Q: What is the target, and where does the binder sit?

A: It is pectin lyase from Petromyces alliaceus, and the site spans an exposed strand and neighbouring loops. Every structure and outcome here is computed, not measured in an assay.

Q: The target sequence is: MTTIDVASNKTLVGLGFKGVIRGRGLRFVYGSSNVIIQDIHITDINPGYVWGGDAINMDGCDLIWIDHVKISLVGRQMTSMGCEFNGRVTISNTEFDGRTNHSATCDGHHYWTILGLGENDKVSFFNNWIHHTSGRSPDLGSVSTWHIFNNYWSNNTGHAFSVTPSLLF

The starting 84-residue minibinder is: HHHHGKQYKLKLLPMRRDGRPAYLMRLFEGPAGQDVDDDVPPVIKQEFAILEEAVRAARAIMRKYGVAEHRIAGFIAAVRRAAQ

Structure prediction before any mutation:
Amino acid sequence: MTTIDVASNKTLVGLGFKGVIRGRGLRFVYGSSNVIIQDIHITDINPGYVWGGDAINMDGCDLIWIDHVKISLVGRQMTSMGCEFNGRVTISNTEFDGRTNHSATCDGHHYWTILGLGENDKVSFFNNWIHHTSGRSPDLGSVSTWHIFNNYWSNNTGHAFSVTPSLLF
Amino acid sequence: HHHHGKQYKLKLLPMRRDGRPAYLMRLFEGPAGQDVDDDVPPVIKQEFAILEEAVRAARAIMRKYGVAEHRIAGFIAAVRRAAQ
């Protein structure tokens, strides 16, 4: 499994049809901060494997803006925020496309969509389109603050929004 | 300490059983990674009729695994908000 550790103070912007990252996810760890990701499509991350990897992993970061991104065809989480504190995160205008031939729920819909278990994360999640998923879009652990508005969920099966007090350690 | 390469997910869900408050605690274990599978049987599953008993049990588990106290406090606060 290969991932790209994104350094602080970076802006990654896609240029039209060429803004595609295949086979590798982005990881924001070890205090990575002040990062903007725009206009890219992250896809083809071992979608046939349940532990095939995440498109975006945040696990110890701050001031991250994910904007106008498309995520499709991943093995595990389209976006994950795990054990480590993530400060301020904005996810906006982003498409979570769950269509896949490798669905764990056998309905062509991806199950592991968004995991929000980071303690004290402050997340703004808005203007996003979540479709063709079969679960966890999002799955929130109630240990963080999420401002969720103006999102559109369509063509989903199973449970879409799940909130259960949860802690990962 | 990285003795086992294992990771845990603890869930505590306030719910209703036969019209009465109930609290379902589940602990899931998996390989170290970015997530723990919670669609499989938990290694601990216990239901409580009393919130404070559920809180006490959850706190004991988190302390056993060395979870920092501020994280424990945050989790318990989340459980209390969900139980209201």

How do they meet?

A: The binder's first strand pairs with target Pro165 to Phe169, and its helices pack alongside. An acidic binder loop faces target Arg76 and Arg136.

Q: Should the K9M, V36F, D38S, F75H variant bind worse than the start?

A: Yes, it is predicted to bind worse. It has no reliable pose, so only the old contacts offer clues: binder Asp38 loses the charge that paired with target Arg136, and binder Phe75, which lay against target Pro165 to Leu167, turns more polar.

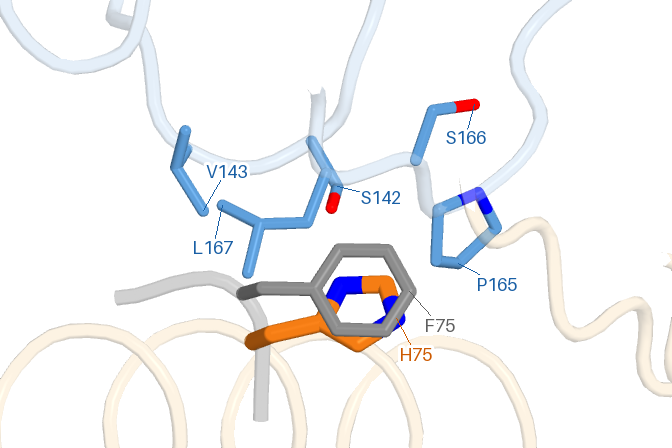
F75H is shown with the old side chain gray, the new orange, and target residues including Pro165 and Leu167 blue. In every panel, a dashed line is a polar contact in that particular model; only those that persist from model to model count as bonds in the text.

Q: Will Q7T, Y65I and F75K let the binder engage more strongly?

A: No, less strongly in the prediction, with its placement uncertain. Lysine may suit binder Phe75's largely nonpolar surroundings poorly, but Q7T and Y65I also alter residues touching target Leu168 and Phe169.

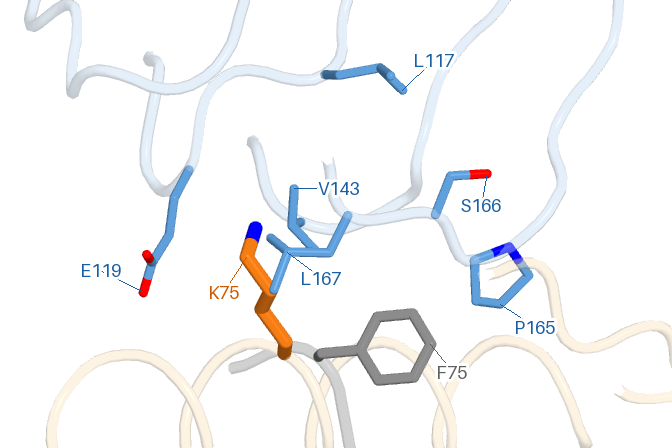
F75K is overlaid on the earlier pose, near target Val143, Pro165 and Leu167.

Q: Is Y8L expected to keep, gain or lose binding?

A: Likely to keep it. Like tyrosine, leucine rests against target Phe169 and hydrogen-bonds to it through the backbone, so the ring seems dispensable. The start remains the running best.

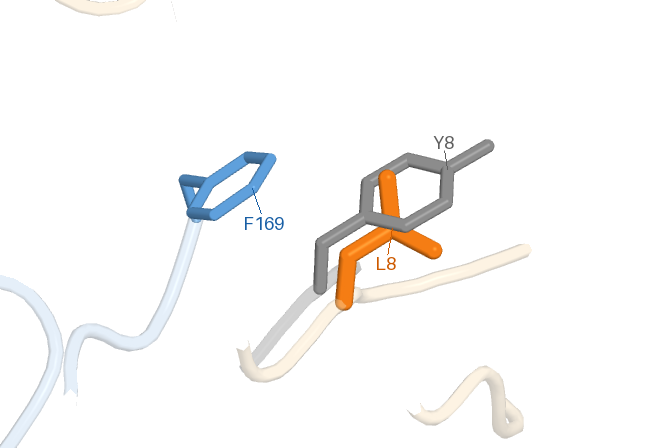
Y8L appears beside target Phe169.

Q: Does the binder bind better with D39W?

A: Yes, better as modelled. This loop position gives up a salt bridge to target Arg136, keeps a hydrogen bond to Tyr111, and now also touches target Ala104, Thr105 and Trp112. The broad indole ring probably repays the lost charge pair. The swap carries forward.

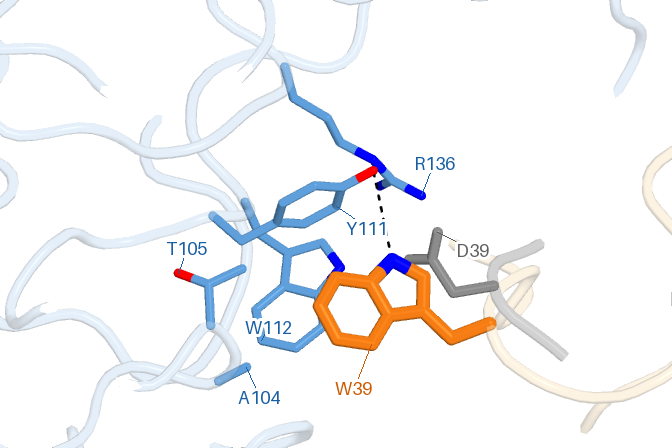
D39W is drawn with target Ala104, Thr105, Tyr111, Trp112 and Arg136.

Q: Should Y8R, D35E and A78L bind worse than the running best?

A: No, the variant is predicted to bind far better, and all three swaps stay. Binder Leu78 reaches beyond target Ser142 to Pro165, perhaps filling space alanine left empty. Binder Arg8 and Glu35 keep their predecessors' partners, including Glu35's salt bridges to target Arg76 and Arg136. No swap can take sole credit.

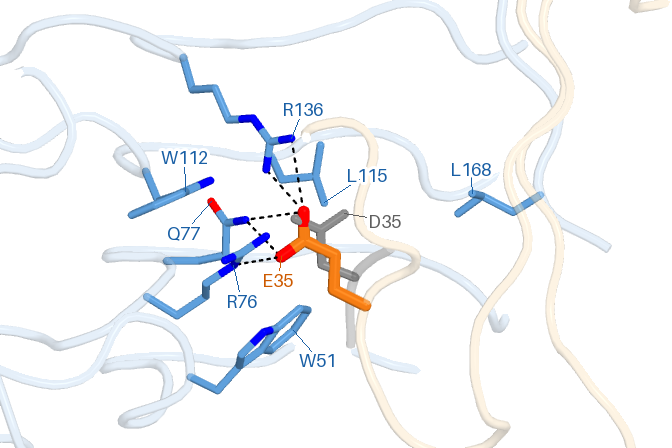
D35E sits among target Trp51, Arg76, Gln77 and Arg136.

Q: Will D37Y and F75W strengthen binding?

A: No, computed binding is far weaker, with no dependable pose. Tyrosine cannot reproduce binder Asp37's salt bridge to target Arg76, and tryptophan may be too bulky where the second helix meets the target strand.

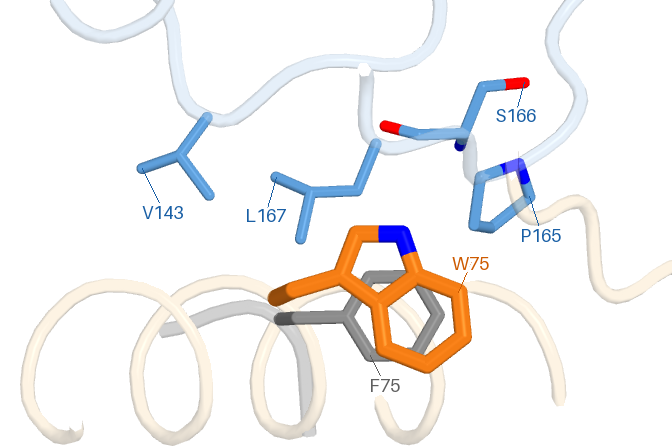
F75W faces target Val143, Pro165, Ser166 and Leu167.

Q: Would K6E, L13S, E35D and D37E keep, gain or lose binding?

A: A large loss is expected. Binder Ser13 only grazes target Thr164, where leucine packed, and binder Glu6 loses a faint contact with target Phe169. The two loop acids still reach target Arg76 and Arg136 between them, so the contacts explain the size of the loss poorly.

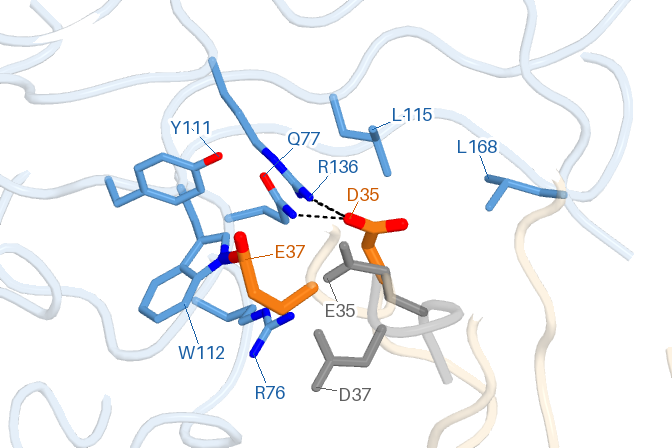
E35D and D37E appear with target Arg76, Gln77, Trp112 and Arg136.

Q: Is binding better with W39L and Y65Q?

A: No, it is predicted to be far worse. Binder Leu39 retains target Tyr111 and Trp112 but loses Ala104, while binder Gln65 still meets target Phe169. Removing two aromatic rings may thin the packing at both patches.

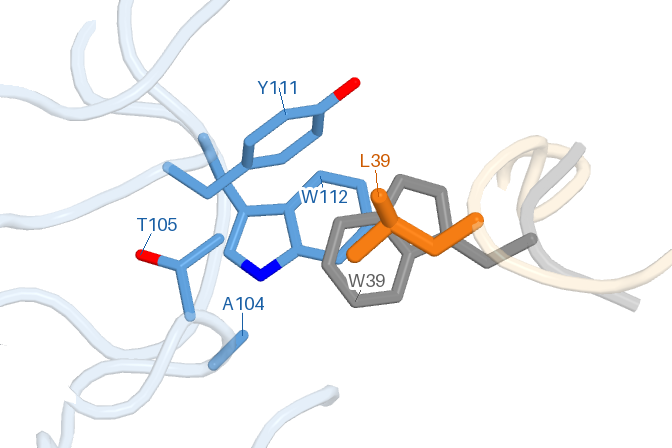
W39L lies near target Ala104, Tyr111 and Trp112.

Q: Should K11L, W39Y and R71P weaken binding?

A: Yes, greatly, according to the prediction, and no trustworthy pose emerges. Binder Arg71 had a salt bridge to target Glu119 and a hydrogen bond to the backbone of target Leu168. Proline supplies neither and may disrupt the second helix, though the other swaps could contribute.

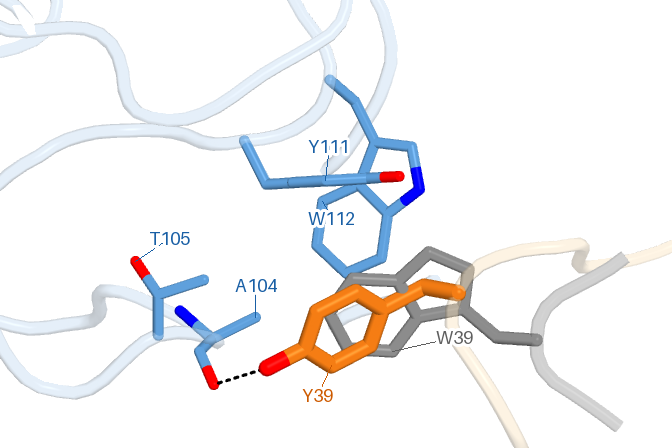
W39Y is shown with target Ala104, Tyr111 and Trp112.

Q: Will Q7R and A32P let the binder engage more strongly?

A: Yes, more strongly as modelled, and both carry forward. Binder Gln7 only brushed target Cys83 and Phe169, whereas Arg7 forms a backbone hydrogen bond with Phe169, apparently extending the strand pairing. Binder Pro32 makes no lasting target contact but might stiffen its loop.

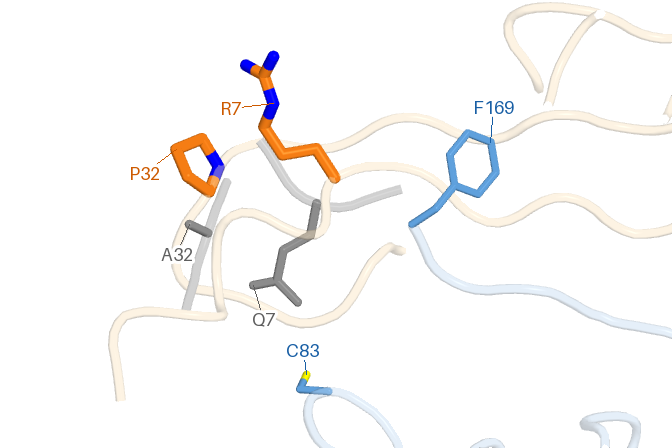
Q7R and A32P are drawn with target Cys83 and Phe169.

Q: Is the E35D, W39D, V40I, E53D variant expected to keep, gain or lose binding?

A: Likely to lose a great deal. Binder Asp39 touches only target Tyr111, giving up tryptophan's wider packing without gaining a salt bridge. Binder Asp35 still pairs with both target arginines, and binder positions 40 and 53 have no steady target contact before or after.

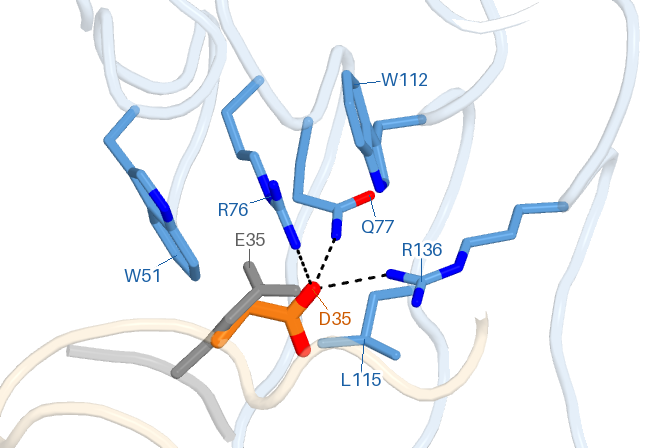
E35D faces target Trp51, Arg76, Gln77 and Arg136.

Q: Does the binder do better with R7Q?

A: No, predicted binding is worse. The backbone hydrogen bond from this position to target Phe169 disappears. This lone reversal supports a role for binder Arg7, whose side chain may help position the strand.

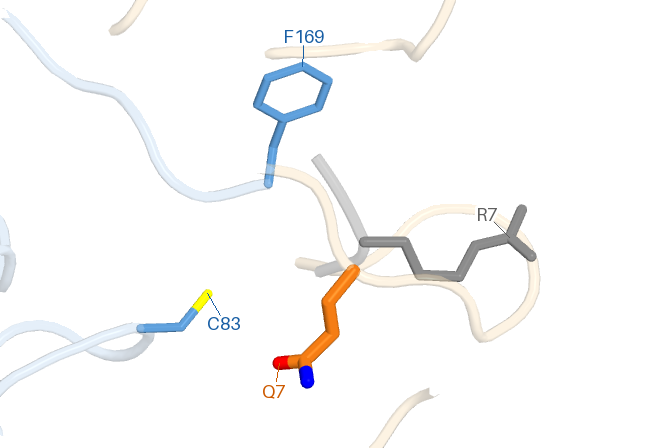
R7Q appears beside target Cys83 and Phe169.

Q: Should H1N, R8Y, E35D and W39N bind worse than the running best?

A: Yes, far worse by computation. Binder Asn39 merely skims target Tyr111, Trp112 and Arg136, and binder Asp35 lacks glutamate's bridge to Arg136; either change could matter. Binder position 8 keeps its contacts, and position 1 still has no steady ones.

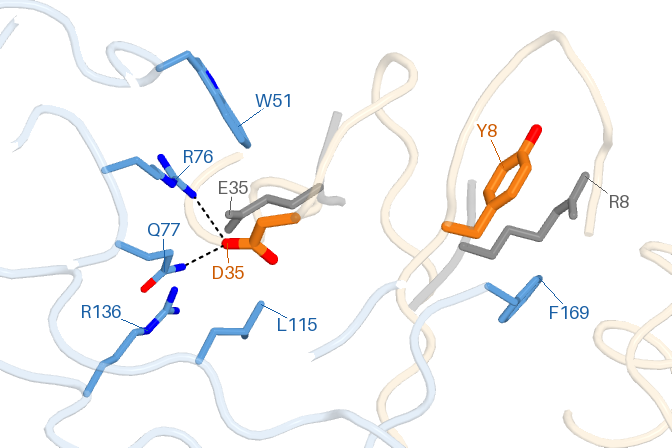
E35D and R8Y are shown with target Arg76, Arg136 and Phe169.

Q: Will L13Q, W39D, A49S and Y65H strengthen binding?

A: Yes, stronger binding is predicted, and all four stay. This time binder Asp39 bridges to target Arg76 and Arg136 and hydrogen-bonds to Trp112, which may offset the lost ring. Binder Gln13 and His65 preserve contacts with target Thr164 and Phe169 respectively, while binder Ser49 has no steady partner. The effect of W39D seems to depend on the accompanying swaps.

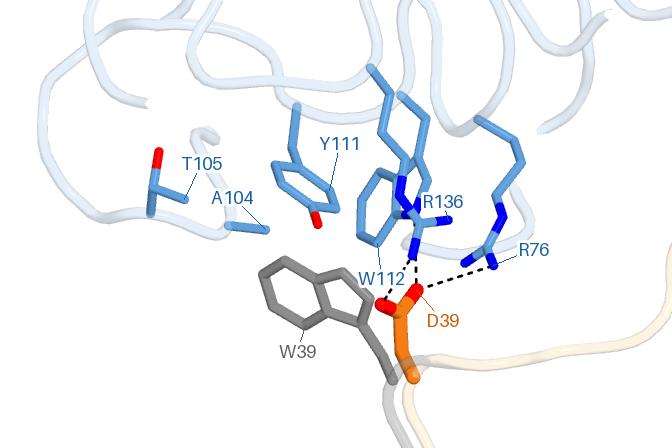
W39D sits among target Arg76, Tyr111, Trp112 and Arg136.

Q: Would H3R, R8K, I44Y and R71L keep, gain or lose binding?

A: A large loss is expected, and the pose is unresolved. Leucine cannot make binder Arg71's polar links to target Glu119 and Leu168, and H3R replaces a hydrogen-bond partner of target Glu84. Neither cause is isolated.

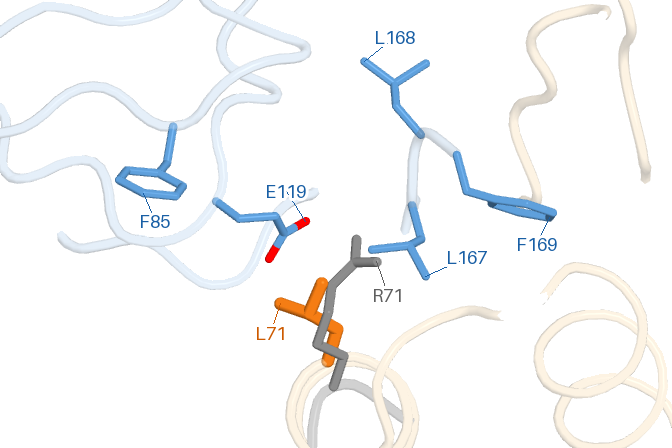
R71L is drawn with target Phe85, Glu119, Leu167 and Leu168.

Q: Does the binder bind better with R7M and E35L?

A: No, far worse as modelled. Binder Leu35 touches target Gly82 and Leu115 but forfeits glutamate's salt bridge to Arg76 and hydrogen bond to Gln77. Binder Asp37 loses its Arg76 bridge too, suggesting an unsettled loop. Binder Met7 leans on target Cys83, which Arg7 only grazes in the running best.

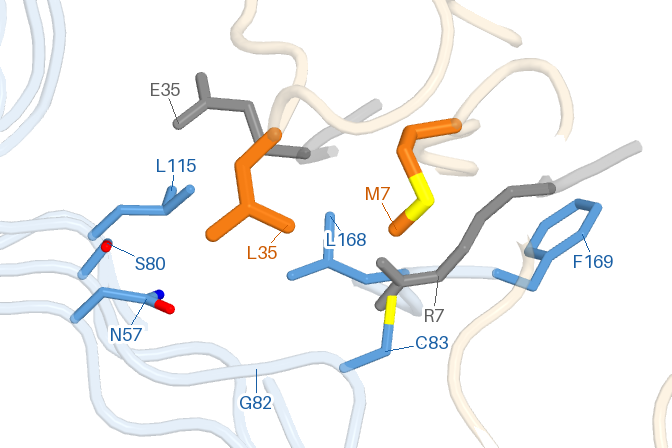
E35L and R7M appear with target Gly82, Cys83 and Leu115.

Q: Which design is best overall?

A: The one carrying Q7R, Y8R, L13Q, A32P, D35E, A49S, Y65H and A78L, with binder position 39 back at aspartate. It is predicted to bind far better than the start, with a confidently modelled interface: HHHHGKRRKLKLQPMRRDGRPAYLMRLFEGPPGQEVDDDVPPVIKQEFSILEEAVRAARAIMRKHGVAEHRIAGFIALVRRAAQ

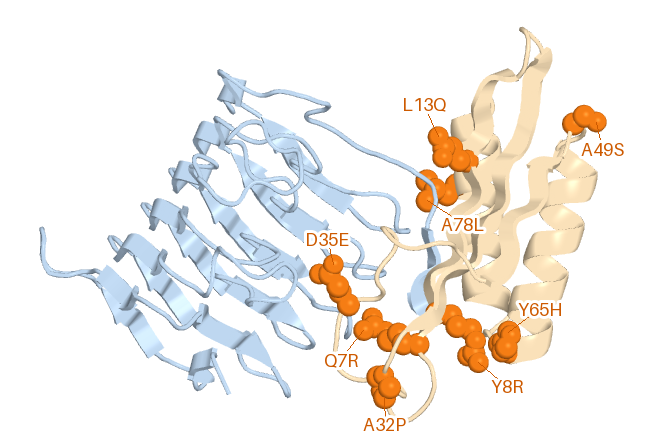
The final complex shows the target pale blue, the binder pale orange, and side chains changed from the start as orange spheres.

Q: What does this target want from a binder?

A: The predictions favor a strand whose positions 8, 10 and 12 pair through the backbone with target Phe169, Leu167 and Pro165. Binder position 8 tolerates different side chains, while position 7 prefers arginine to glutamine. Alongside, they favor nonpolar binder Phe75 and Leu78 against target Pro165, and binder Arg71 reaching target Glu119.

They also favor an acidic binder loop, with Glu35, Asp37 and Asp38 facing target Arg76 and Arg136. Binder position 39 can offer tryptophan for packing, or aspartate when it reaches those arginines.

They disfavor replacing binder Phe75, Arg71 or Asp37, and shortening Glu35 or making it nonpolar, though each of these warnings rests on variants with several swaps.